The target was the urease accessory protein UreE from Bacillales.

Target sequence: MIIEKIITNIEQMDSNEVKKRHIEKVYMESAHLMKRIQRVKTDHGNELGIRLKEHKDLVAGDVLYMDDKNMIVIDVLSDDLLVISPRDIKEMGTIAHQLGNRHLPAQFEDNDMFVQYDYLVEELLQQMEIPFKREDRKVKQAFRHIGHSHD

Starting minibinder sequence: NLDELGLSEKELEKIAKKIYKKTVKRVKKRLRESGDPERFRKRYMQYSIKMAFQELIEDYIEENFDGDNAEAAIEFVELAFEAFEKYMKRSQ

The predicted pose of the binder on its target:
Amino acid sequence: MIIEKIITNIEQMDSNEVKKRHIEKVYMESAHLMKRIQRVKTDHGNELGIRLKEHKDLVAGDVLYMDDKNMIVIDVLSDDLLVISPRDIKEMGTIAHQLGNRHLPAQFEDNDMFVQYDYLVEELLQQMEIPFKREDRKVKQAFRHIGHSHD
Amino acid sequence: NLDELGLSEKELEKIAKKIYKKTVKRVKKRLRESGDPERFRKRYMQYSIKMAFQELIEDYIEENFDGDNAEAAIEFVELAFEAFEKYMKRSQ
Repeated sequence: MIIEKIITNIEQMDSNEVKKRHIEKVYMESAHLMKRIQRVKTDHGNELGIRLKEHKDLVAGDVLYMDDKNMIVIDVLSDDLLVISPRDIKEMGTIAHQLGNRHLPAQFEDNDMFVQYDYLVEELLQQMEIPFKREDRKVKQAFRHIGHSHD
Repeated sequence: NLDELGLSEKELEKIAKKIYKKTVKRVKKRLRESGDPERFRKRYMQYSIKMAFQELIEDYIEENFDGDNAEAAIEFVELAFEAFEKYMKRSQ
């Protein structure tokens, strides 16, 4: 089976429509969300081809297949993250500029910045005394360089 | 499949190698122009190469495969990344 288009995202579905269906999952590393062309396996051992025609990354919760009783959904494996919580806009600007100059892809949510764990980044944050924590977290989107977008 | 397009595995591996070389050149140029400390540049090199290689492979498929060749495009991507992993190991 070849998937050429994403049907919807599970977060855009009514919860009753989700609950009436069996959910078969494709577990992915977050880096694979950027792959528009790939072969994947579901947790039931079914093999699928993905060949997206749209220039869009896959997103956690994307529905690859859906009928009245079943759906196949992307579930993203956890990343080891640094969650950076700058205290003000000057701290955010400073760390975002420094990490951007190092070509480190990042994501932002509210007042937090997320990057994949790297001990050199951890050392930098400690030296700058910028609040952060290290945790495992499932991201919704792949980490891309700022300024590289298929949007 | 790839045989239906008249493309041998050797021809596709040559294409993947060309794309890999272009990727490495592009990434090295970008990192030379940055102000990064050397230890950050070395650590980030492999990650940047992998991401750029994926973009260039997808661009190649966009230009050279159509929708009727979806299985062949998937097979080429699989071949290209197998070759990529070999090239990355040799450059370490």

All structures and outcomes were computer predictions, with nothing measured in a laboratory.

The first mutant, E71D, shortened a helix 3 glutamate that formed a salt bridge with target R39. It was predicted to render the binder less potent at binding than the starting design, which remained the reference. Aspartate only grazed target I2 and R39, apparently too short to hold the bridge.

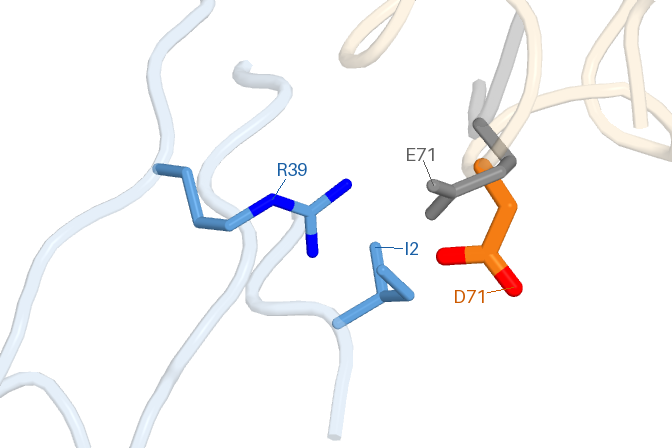
E71D near target I2 and R39, with the old side chain gray, the new one orange and target residues blue. Each close-up shows one of several predicted models, with close polar atoms joined by dashes; the text counts only contacts that most of the models share.

Y47F removed the hydroxyl from a helix 2 tyrosine that brushed target Q116, F143 and H145. Its predicted binding was probably indistinguishable from the reference, and it was not kept. Phenylalanine settled against target P105 and H145, suggesting that the hydroxyl was dispensable.

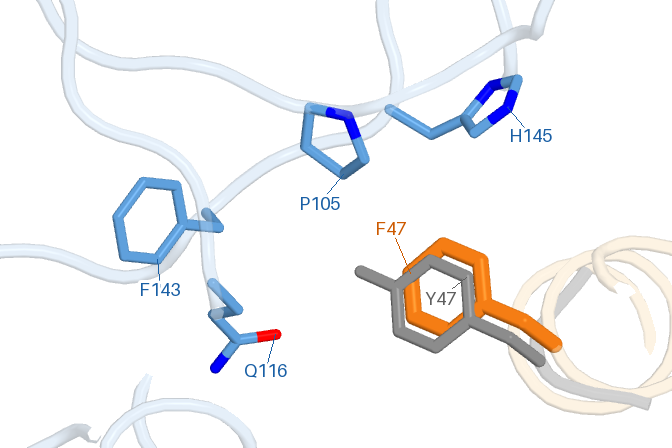
Y47F with target P105, Q116, F143 and H145.

E58W replaced a helix 2 glutamate that held target R36 by a salt bridge and a hydrogen bond to its backbone. The mutant lost predicted affinity. Tryptophan lay against target K35 and I37, but this packing probably could not repay the lost polar bonds, including one from binder Q54 to the backbone of target M34.

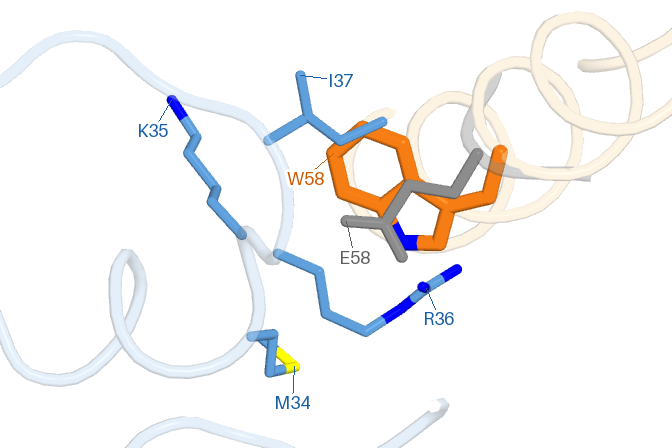
E58W with target M34, K35, R36 and I37.

F40L, I74S, E75Q and E78R came together. Binder F40 had touched target R102 and L120; on helix 3, I74 had covered target I37, R39 and G49, while E75 grazed that arginine and E78 paired with it. The changes rendered predicted binding far weaker. No reliable complex emerged, though lost hydrophobic packing and repulsion from target R39 were plausible causes.

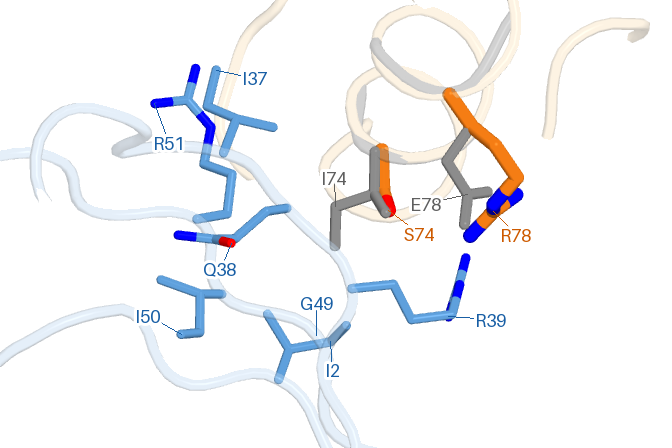
I74S and E78R laid onto the reference pose, near target I37, R39 and G49.

Q54L, E55I, E58R and E78L replaced four polar residues, bonded respectively to the target's M34 backbone, R144, R36 and R39. Binding was predicted to be far looser. The binder could not be placed with confidence, perhaps because three salt bridges were removed at once.

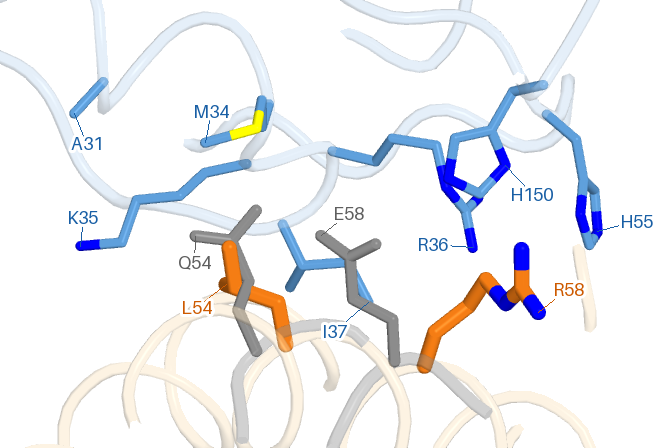
E58R and Q54L laid onto the reference pose, near target M34, K35 and R36.

The next mutant combined R43D, E55M, I61M and E71S. Binder R43 had rested on target Y119 and L120, and I61 on target I37, while the glutamates paired with target R144 and R39. The mutant lost modelled affinity. Both salt bridges disappeared, although M55 reached target H148 and H150 and M61 retained its partner. Binder D43 sat near target D118, where like charges probably repelled.

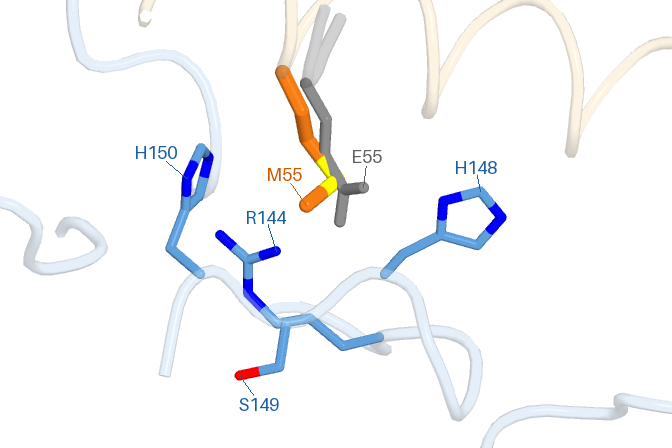
E55M with target R144, H148 and H150.

R43F, M51A, A70M and E78T altered residues that touched, respectively, target Y119 and L120, M34 and H145, R51, and R39. They rendered the binder far less potent in predicted binding. With no dependable pose, the loss could not be traced to any one change.

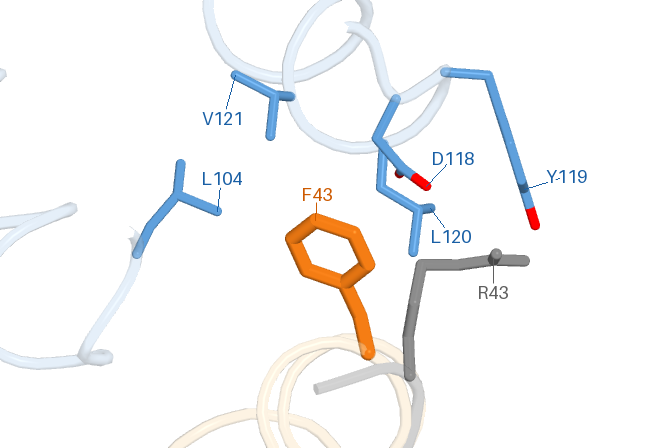
R43F with target D118, Y119 and L120.

L31I, E62G, I74H and E78F changed the binder's contacts with target H103, H55, the patch around I37, and R39. Modelled binding was far looser than the reference, and no pose could be trusted. All four mutants that replaced binder E78 had fared this way, hinting that its salt bridge mattered, although none isolated it.

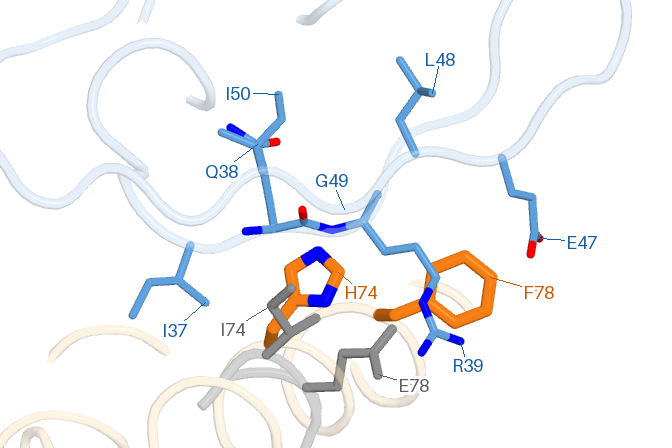
I74H and E78F with target I37, R39 and G49.

I74E put a charge where isoleucine had covered target I37, R39 and G49. The mutant suffered a large loss of predicted affinity. This change alone left no convincing complex, probably because burying a carboxylate on that patch was costly even beside an arginine.

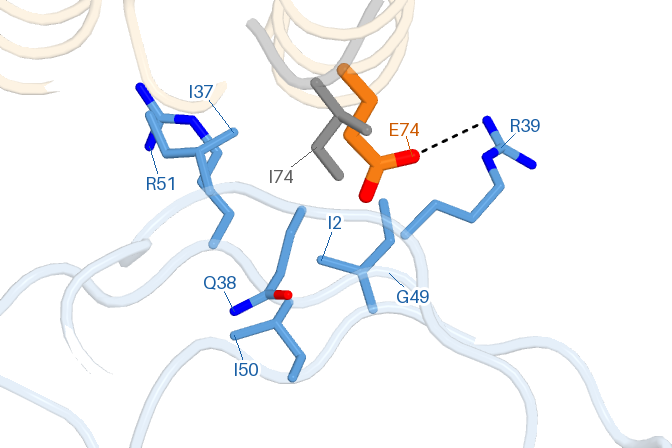
I74E with target I37, R39 and G49.

R30M replaced a helix 1 arginine that hydrogen-bonded to target H103 and H148. It rendered predicted binding stronger, and the mutant became the reference. Methionine only brushed target H103 and H145, but binder Q54 and E58 gained hydrogen bonds to the backbone of target I37. The benefit may have come from helix 2 settling differently.

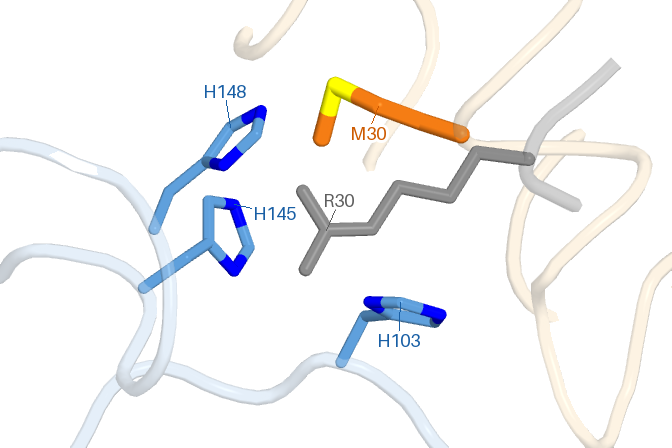
R30M with target H103, H145 and H148.

A70G removed a helix 3 methyl group that rested on target R51. Predicted binding was probably looser than the new reference. Glycine scarcely reached target I2 and R51, and binder Q54, E58 and I74 lost bonds or packing with target I37. Lost bulk and a more flexible helix could both have contributed.

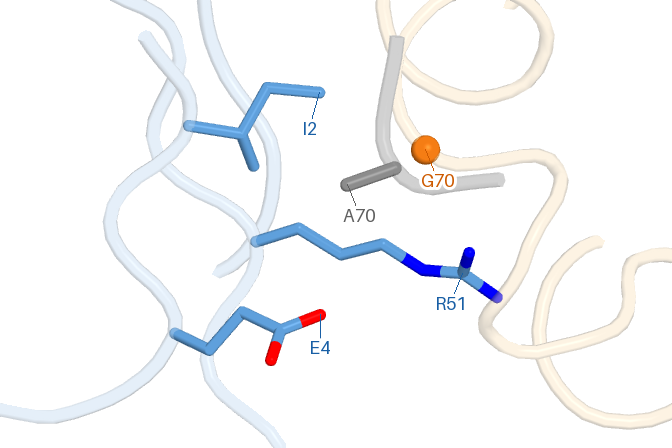
A70G with target I2, E4 and R51.

D36L in a loop accompanied Y44H, M45E and D59K on helix 2. Binder D36 had touched target R102, and Y44 target L104; M45 had no steady partner, and D59 grazed target R36 and H55. The mutant gained predicted affinity, and all four changes entered the reference. L36 still met target R102, E45 and K59 made no lasting contact, and H44 hydrogen-bonded to target D118. That bond was a plausible contributor, never tested alone.

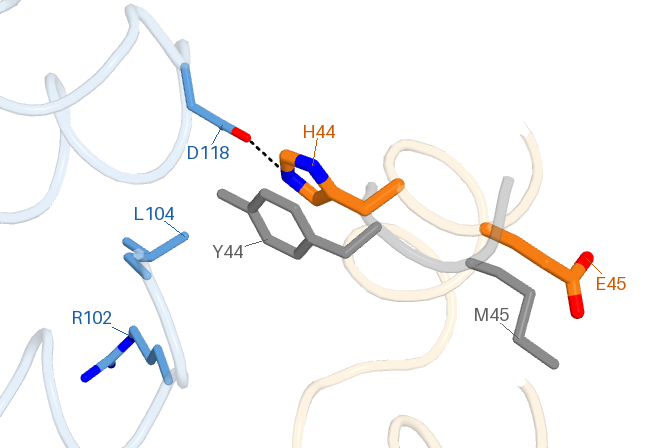
Y44H and M45E with target R102, L104 and D118.

S34Y and E58A replaced a helix 1 serine beside target H103 and the glutamate gripping target R36 and I37. The pair rendered computed binding far weaker. Tyrosine kept the histidine contact, whereas alanine gave up the salt bridge and both hydrogen bonds to the target backbone. Given the earlier E58W result, E58A was the likelier cause.

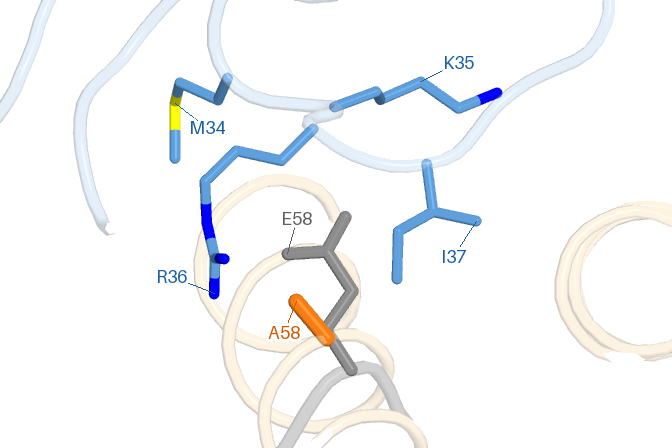
E58A with target K35, R36 and I37.

E33P and A70N changed a helix 1 residue with no steady partner and the alanine against target R51. Binding was predicted to be looser. N70 hydrogen-bonded to target E4, R51 and K53, yet binder H44 lost its bond to target D118. Proline may have disturbed helix 1, or the larger asparagine may have shifted the binder.

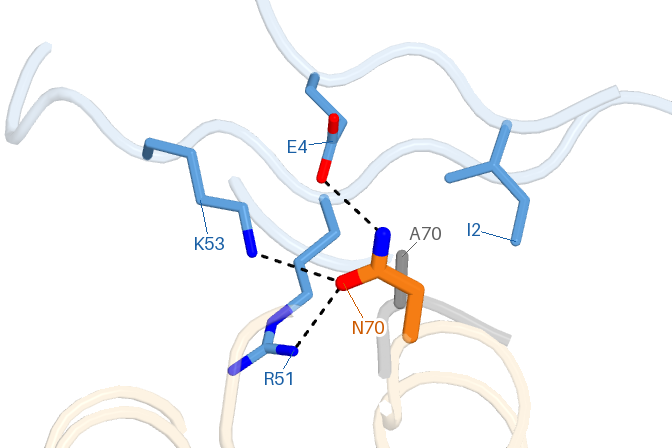
A70N with target I2, E4, R51 and K53.

Binder changes L36A, R39Q, I61V and E71A trimmed residues touching target R102, L120, I37 and R39, respectively. The mutant kept its predicted affinity but was not adopted. The first three positions retained their partners while A71 lost the salt bridge, suggesting that the bridge was dispensable here and might not fully explain E71D.

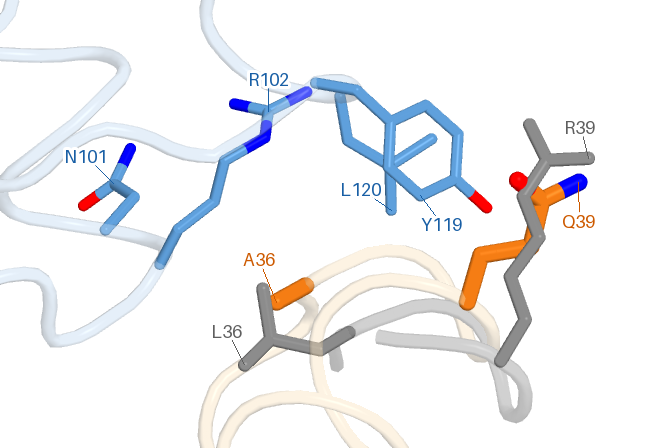
Binder L36A and R39Q with target R102, Y119 and L120.

R43H and I74L replaced an arginine that paired with target D118 and leaned on Y119, and the isoleucine over target I37, R39, G49 and R51. They rendered the binder less potent in modelled binding. H43 offered target D118 a hydrogen bond in place of the salt bridge, and L74 exchanged target R51 for Q38. Either lost charge or altered shape could have been responsible.

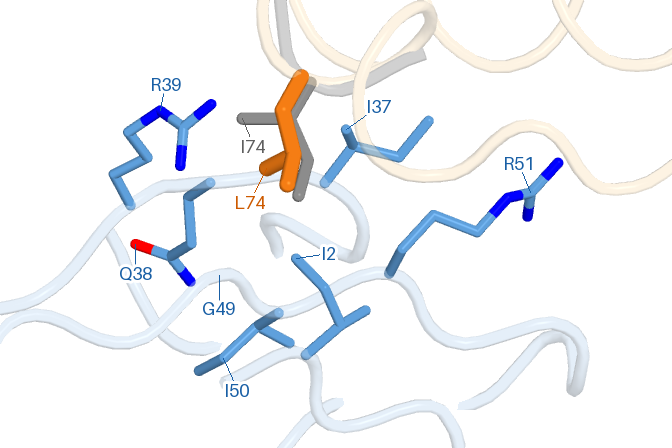
I74L with target I37, Q38, R39, G49 and R51.

G67V and E71Q changed a loop glycine whose backbone bonded to target K53 and the glutamate paired with target R39. Predicted binding was probably tighter, and the mutant became the reference. Valine lay against target K53, Q71 only grazed target I2, and binder M51 and A52 gained contacts with target H145. The added contacts may have outweighed the lost bridge, though neither change was isolated.

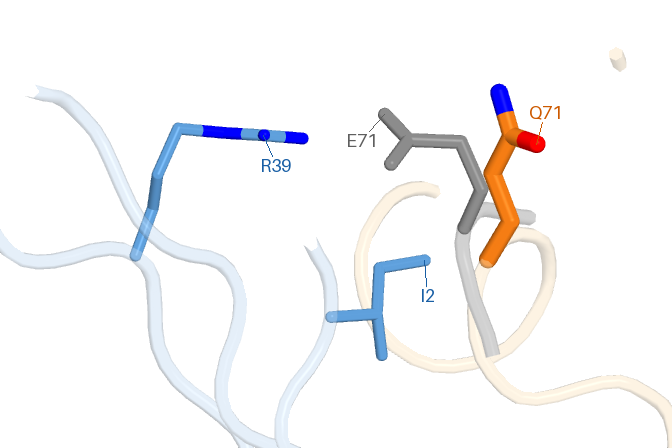
E71Q with target I2 and R39.

The best design thus carried R30M, D36L, Y44H, M45E, D59K, G67V and E71Q, and was predicted to bind far better than the start.

Final sequence: NLDELGLSEKELEKIAKKIYKKTVKRVKKMLRESGLPERFRKRHEQYSIKMAFQELIEKYIEENFDVDNAQAAIEFVELAFEAFEKYMKRSQ

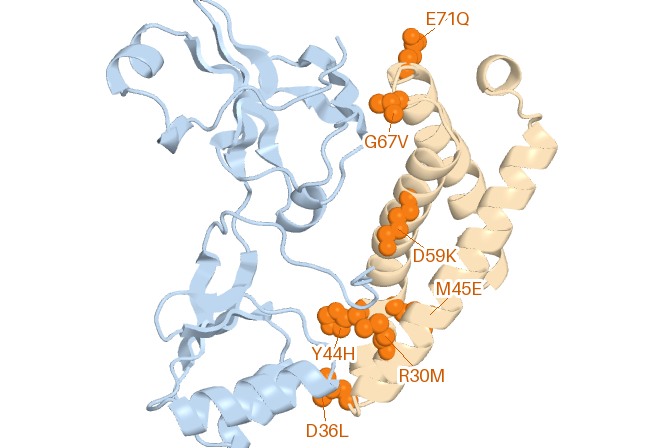
The final complex, with the target pale blue, the binder pale orange and changed side chains as orange spheres.

The predictions favored a binder anchored around target R36, I37 and R39. The clearest needs were glutamate at binder position 58, bonding to the target backbone, and hydrophobic isoleucine at 74. Alanine suited position 70, and methionine outperformed arginine at 30. Evidence from combined changes, and therefore less certain, supported binder E78 against target R39, binder R43 and H44 against target D118, binder Q54 and E55 as polar partners for the target's I37 backbone and R144, and binder V67 against target K53.

The predictions disfavored a bulky aromatic or tiny side chain at binder position 58, a polar or charged one at 74, glycine at 70 and probably an acid facing target D118. Position 71 fared poorly as aspartate but could give up its charge alongside other changes, whereas E58 and probably E78 were best left in place.